Reshaping a minibinder for a Paenibacillus RCK domain protein

The target is an RCK N-terminal domain-containing protein from Paenibacillus, and the sequence used here may be just one domain of it.

Target sequence: MEDDVILVIAPNEDGRKFVNQLIYNKKSFAVLTNSRTEELDYLEMGAKHVVRIDTYMTKKWIVPHVAVGRIYIFESSLNLSCRYLQICRPWTTREIYIITRYSSPRGVYRGMGADHVIYTKNGDVGFLLEK

Starting minibinder, 93 residues: GERALLEAYRRMFQFVYRLLLEMKRRGNLEMVKANLIFLRVIVKAGREERAGFEPGSPDKRELKRLLDRYERIIEREERAYRREVRADRRRRQ

This is the structural model for those sequences.
């Protein structure tokens, strides 16, 4: 039943490490980005599906023909992460995780629909894939 | 701490409101609506967060002023949004 695709927003090194874990574990995933540079970087790393959107202008970007599963948003800034959450919340009924190294307000993320806010000091959240 | 949370709310309001104003300028009514909803989420979360601030602290008072100011801004912008929706509908008839 787990035929859905993990979606990752990874505008930082912590996210990059997580994507490497997805590749190593042969998980079905896509990377969502608003940056051509990040798009090219993730394609070069070996991510097979990288989707670029304009986070300022629309919230209609969906990976075509793909049932979106769990979503992992690695925080680079509170505002950008919230924008991604706003765009992505309607795309899945599964859990949305925010991973952050900062003291960002949990209540805002949860109010926008995040299911979990993970505060990390070292950026390693590979344990999230063991489920 | 309290000061860091206050500054996080301040930055968040500033960014979302700037984006709202840009979408208004571009005529993107869908995004204006989306950012108004977002601003209301921030106010609601901020009021809940503020309840945990130390009674009498300057940051508690300042957060209240920030939330009150943005709630007034939201109400004004919601009225403007409704007027623009009506005007846009008339242009399409």

The site on the target includes a helical stretch with L78, N79, C82, R83 and Q86, another with G107, V108, G111 and M112, and the loop residues T55, Y56, T58 and P105.

All structures and outcomes here are predictions about the interface, and none has been checked by experiment. Each variant makes one or more replacements in the reference, meaning the best binder so far, and is compared with it. The starting design is the first reference.

Q: What do R18A in the binder's first helix and F38R in its second do together?

A: The starting design cannot be placed reliably on the target, so neither old residue has assignable contacts. The pair is computed to be unfavorable. Placement stays uncertain, and neither replacement can be singled out as the cause.

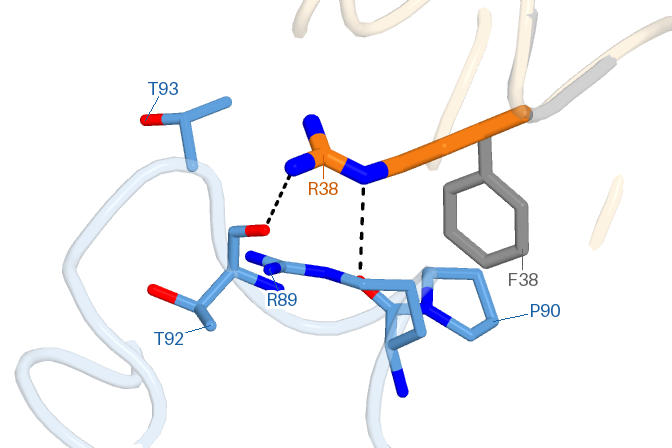
F38R is shown near target R89, P90, T92 and T93, with the old binder laid onto the new pose, the old side chain gray, the new one orange and target residues blue. In every panel, a dashed line is a polar contact in that particular model; the description keeps to bonds found in a majority of the models.

Q: How does F38Q fare alone?

A: Binder F38 again has no dependable partners, and exchanging its ring for a polar amide is computed to be unfavorable. The variant has no trustworthy pose either, so contacts cannot explain the result.

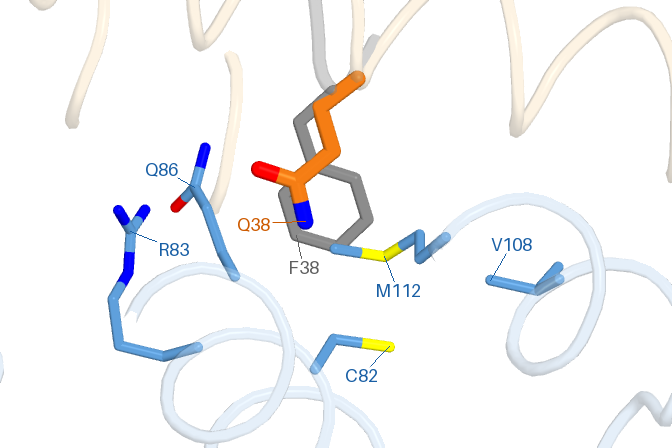
F38Q is shown with target C82, R83, Q86, V108 and M112.

Q: What about A8I in the first helix with A45V in the second?

A: Neither alanine has an established contact. Enlarging both into branched hydrophobic residues is computed to be unfavorable. The binder's position remains unresolved, as does the reason.

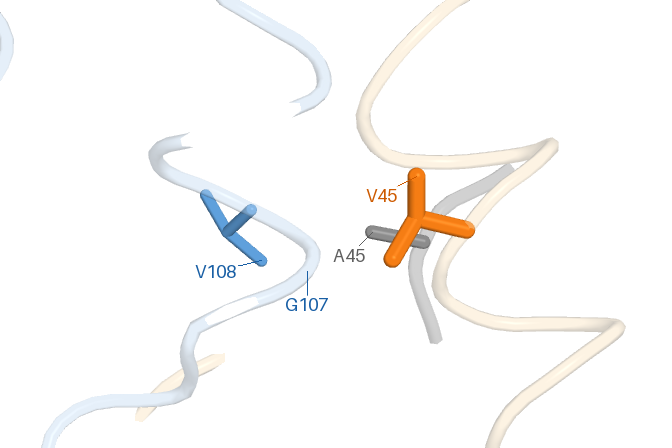
A45V appears beside target G107 and V108.

Q: What follows from Y9F and M12R, both in the first helix?

A: The old residues' partners are unknown at this stage. This variant, which removes a hydroxyl and adds a positive charge, is computed to be unfavorable. It offers no reliable interface to interpret, and the starting design remains the reference.

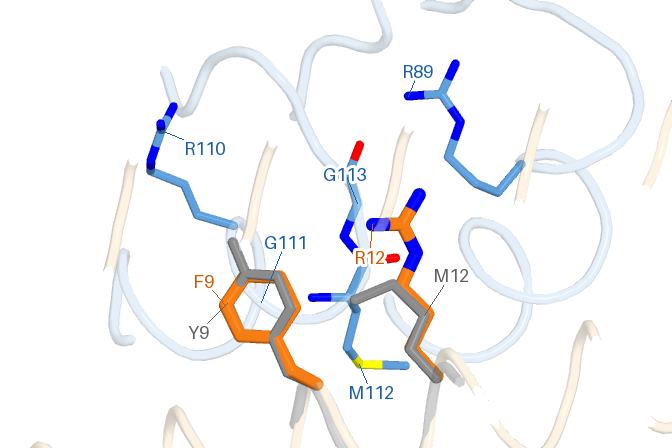
Y9F and M12R are shown with target R89, R110, G111, M112 and G113, the old binder overlaid on the new pose.

Q: How does the first helix take L19D?

A: Binder L19 has no assignable contact. The replacement is computed to be favorable and enters the reference. The binder now has a credible pose, in which its D19 forms a salt bridge with target R83. Pairing opposite charges plausibly helps select one orientation, something leucine cannot do with an arginine.

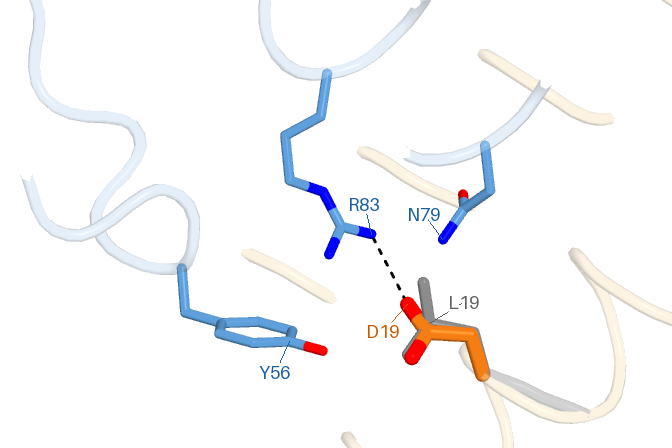
L19D is shown with target Y56, N79 and R83, the old binder overlaid on the new pose.

Q: What does Y9V do?

A: In the new reference, binder Y9 rests against target P105. Valine is computed to be strongly unfavorable, and the pose becomes uncertain again. Aromatic rings stack well on proline, and a short branched side chain probably cannot reach this loop in the same way.

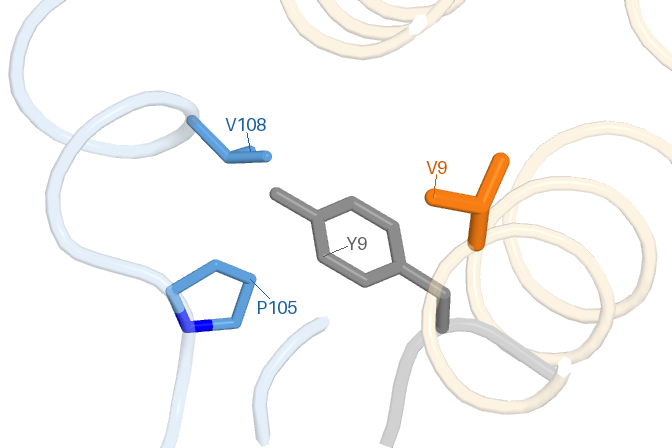
Y9V appears with target P105 and V108.

Q: And Y9Q?

A: Starting from the same tyrosine contact with target P105, glutamine is computed to be unfavorable. This variant also loses a dependable placement. Glutamine is longer than valine, which suggests that reach alone cannot substitute for a broad ring.

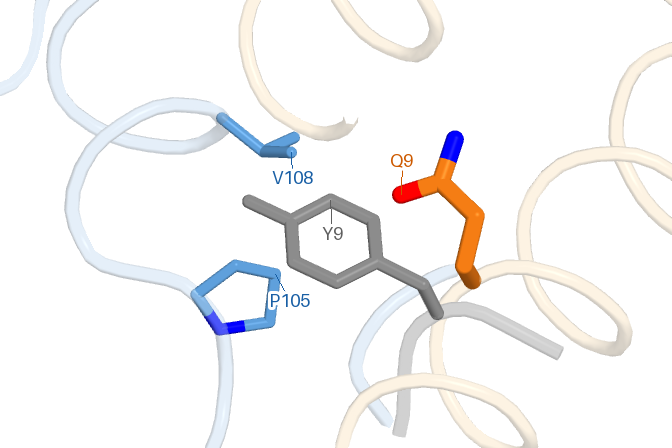
Y9Q appears with target P105 and V108.

Q: What happens with A34I in the second helix?

A: Binder A34 only grazes target Q86. The replacement is computed to be unfavorable. The isoleucine lies against target W61 and Q86 and makes a backbone hydrogen bond to Q86, while binder M31 also picks up target W61. These added contacts do not explain the decline, though a branched side chain may fit awkwardly here.

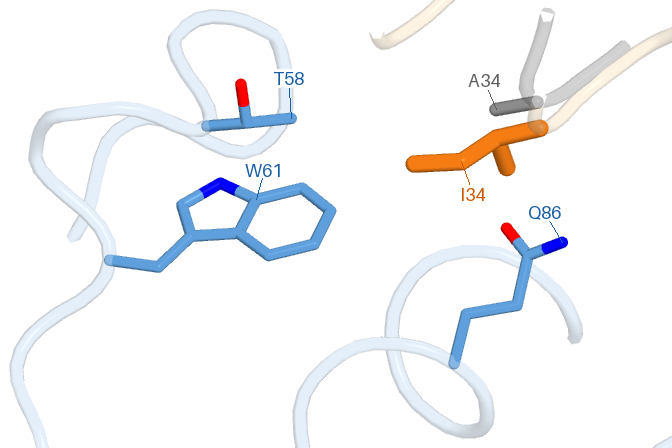
A34I is shown among target T58, W61 and Q86.

Q: What happens with A34F?

A: The reference still has alanine, in marginal contact with target Q86. Phenylalanine is computed to be strongly favorable and is carried forward. Its ring settles against target C82, R83, Q86 and M112, spanning both helical stretches of the site.

Elsewhere, binder D19 loses its salt bridge to target R83, binder N35 loses a hydrogen bond to that arginine, and binder M31 leaves target T58. Burying a flat ring in this patch apparently outweighs those losses.

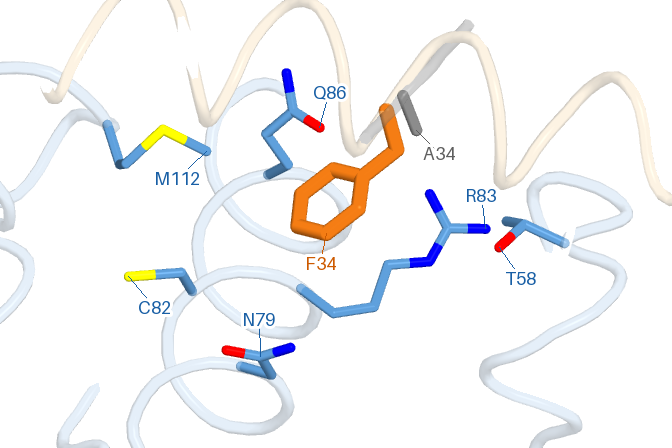
A34F is shown among target T58, N79, C82, R83, Q86 and M112.

Q: What is the effect of F38Y, one helical turn along?

A: Binder F38 sits against target L78, N79, C82 and M112. Adding a hydroxyl is computed to be strongly unfavorable. Tyrosine keeps target N79 and C82 but loses the hydrophobic L78 and M112. The likely difficulty is that a largely nonpolar patch accommodates the polar tip poorly, displacing the ring.

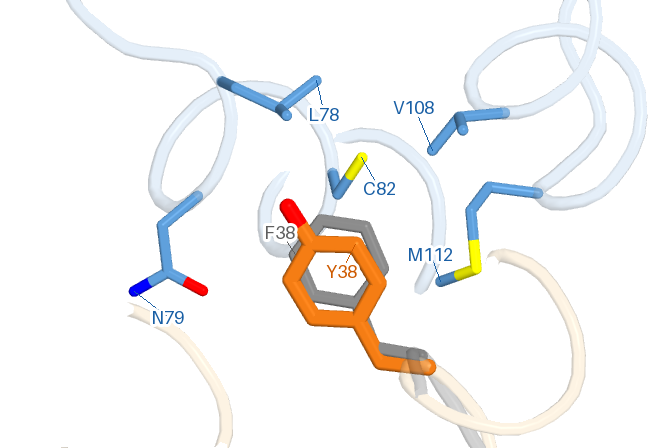
F38Y is drawn with target L78, N79, C82, V108 and M112.

Q: How does F38I compare with the reference?

A: The phenylalanine being replaced touches target L78, N79, C82 and M112. Isoleucine is computed to be strongly unfavorable too. It retains only target C82 and M112, so hydrophobicity seems insufficient without the ring's length and shape.

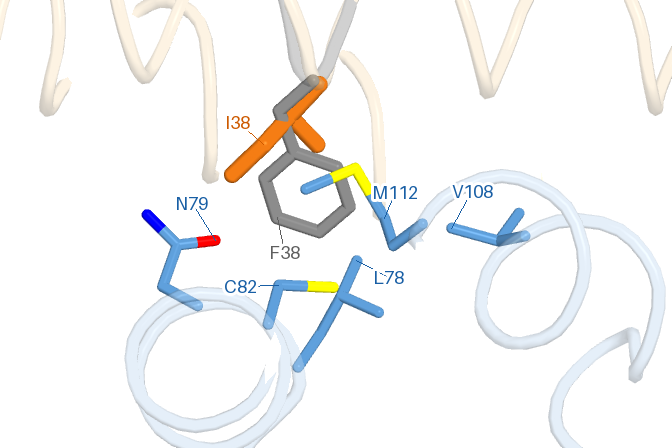
F38I is drawn with target L78, N79, C82, V108 and M112.

Q: What comes of combining F15N and E54L?

A: Binder F15, in the first helix, leans on target N79, while binder E54 lies in a loop with no persistent target contact. Together the replacements are computed to be favorable, and both join the reference.

Binder N15 merely brushes target N79, L54 still has no steady partner, and binder D19 gains a hydrogen bond to N79. Removing the ring may make room for that polar pairing, but neither replacement is tested alone, so the credit cannot be divided.

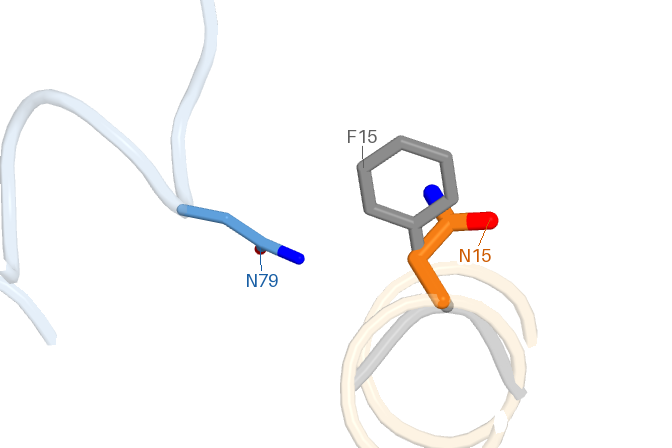
F15N is shown beside target N79.

Q: What about D19T together with I37L?

A: Binder D19 hydrogen bonds to target N79, and binder I37, in the second helix, skims target Q86. The variant is computed to be roughly neutral and is not kept. Threonine only lightly meets N79, leucine stays marginal at Q86, and binder A8 gains contact with target P105. The hydrogen bond looks dispensable, although the other changes could mask its loss.

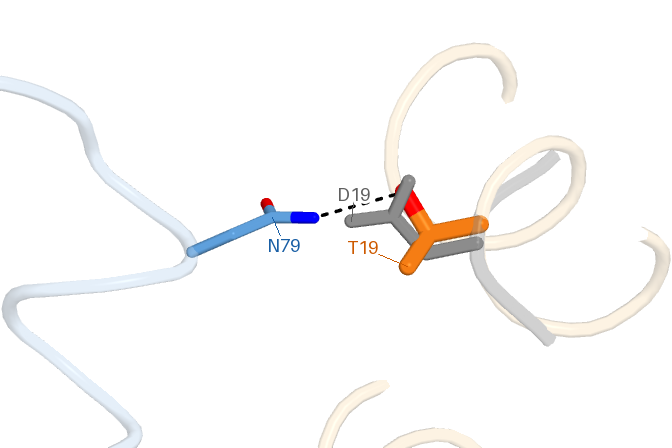
D19T is shown beside target N79.

Q: How does the second helix respond to M31D?

A: Binder M31 lies against target Y56 and R83. Aspartate here is computed to be strongly unfavorable. It forms a salt bridge with R83 but gives up methionine's packing. The charge pair probably cannot repay the loss of nonpolar contact and the cost of stripping water from a carboxylate.

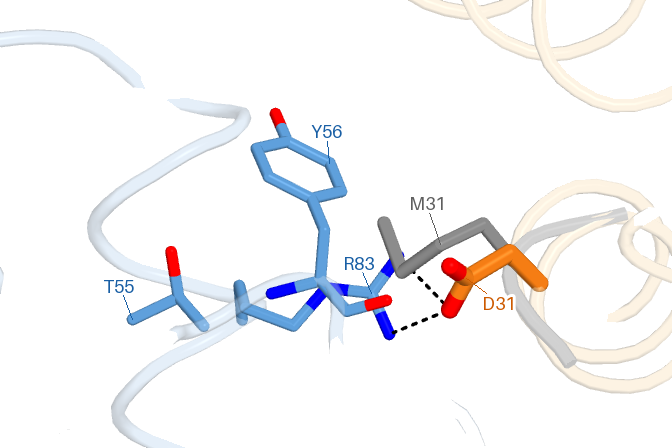
M31D appears with target T55, Y56 and R83.

Q: What does F38I do now that the reference carries F15N and E54L?

A: Binder F38 still contacts target L78, N79, C82 and M112. Once more, the replacement is computed to be strongly unfavorable. Isoleucine reaches only C82 and M112. Binder I37 gains target M112, while binder A45 loses target V108. The repeated result supports a need for phenylalanine's shape here.

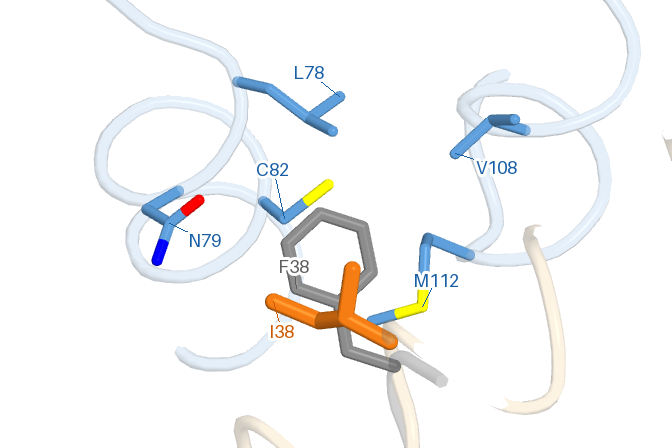
F38I in this reference is drawn with target L78, N79, C82, V108 and M112.

Q: Where does D19Y lead?

A: The aspartate supplies a hydrogen bond to target N79. Tyrosine is computed to make little difference, so the reference stands. The ring rests on N79, and binder N35 gains a hydrogen bond to that same target residue. These contacts may compensate for the lost one, suggesting that a negative charge is not essential here in this reference.

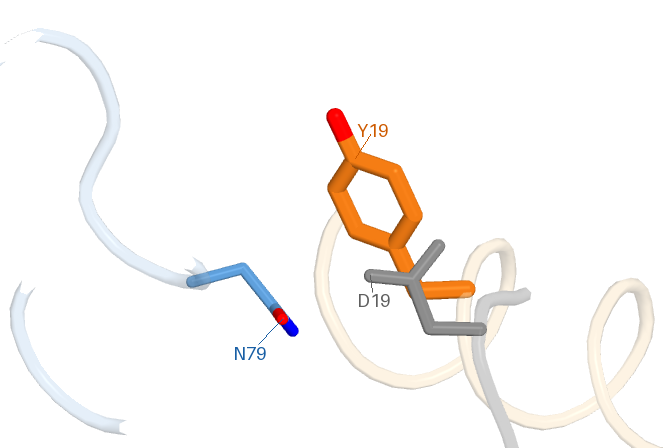
D19Y is shown beside target N79.

Q: What is the effect of E30D in the second helix?

A: Binder E30 both lies against target T58 and hydrogen bonds to it. Shortening the acid is computed to be about neutral, and glutamate stays. Aspartate loses the packing but hydrogen bonds to T58 and to its backbone, probably an even exchange.

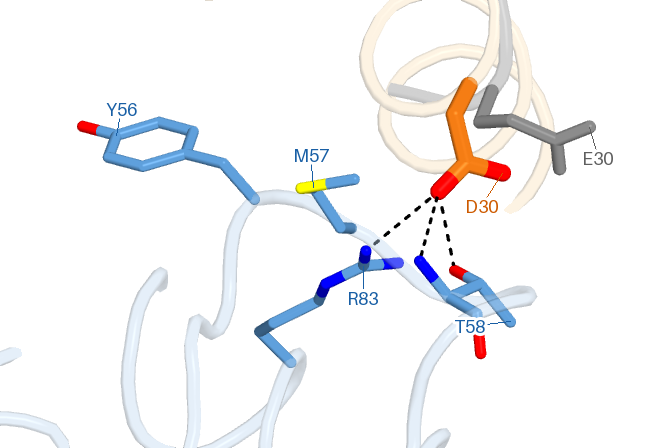
E30D appears with target Y56, M57, T58 and R83.

Q: What does F34A do to the current reference?

A: Binder F34 contacts target C82, R83, Q86 and M112. The return to alanine is computed to be strongly unfavorable. The position is left with a backbone hydrogen bond to Q86, and binder I42 loses target V108. The ring therefore seems to help seat the second helix as well as fill its own patch.

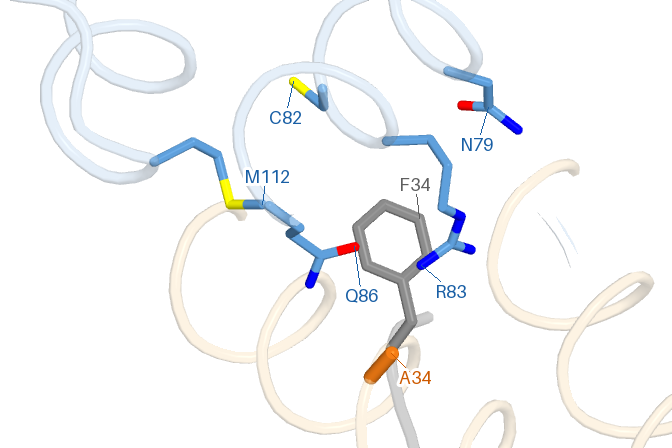
F34A is shown among target N79, C82, R83, Q86 and M112.

The best design overall carries F15N, L19D, A34F and E54L. Relative to the start it is computed to be strongly favorable, and its interface is predicted with confidence.

Final sequence: GERALLEAYRRMFQNVYRDLLEMKRRGNLEMVKFNLIFLRVIVKAGREERAGFLPGSPDKRELKRLLDRYERIIEREERAYRREVRADRRRRQ

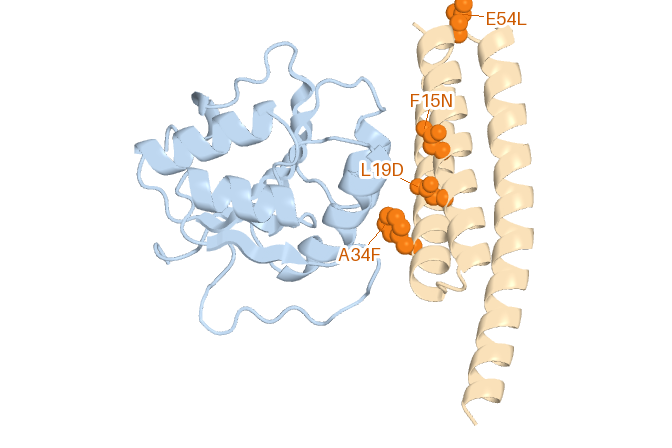
The whole final complex shows the target in pale blue and the binder in pale orange, with side chains that differ from the start as orange spheres.

For this target, the predictions favor phenylalanines at binder positions 34 and 38, sharing target C82 and M112. Farther along that helix, binder V41, I42 and A45 cover the surface around target V108. On the first helix, they favor a ring like binder Y9 against target P105, with binder M12 nearby on target L78, P105 and V108. They also favor methionine over aspartate at binder position 31, where it joins binder M23 against target Y56.

The polar contacts tested appear more forgiving. Either acid serves at binder position 30 beside target T58. Aspartate at binder position 19 improves on the original leucine, yet tyrosine, or threonine alongside I37L, later does about as well.

The replacements to avoid, by these predictions, are valine or glutamine at binder position 9, aspartate at 31, alanine or isoleucine at 34, and every tested departure from phenylalanine at 38, even tyrosine. Well-fitted nonpolar side chains appear to carry the modelled binding, and a new salt bridge is a poor trade for one of them.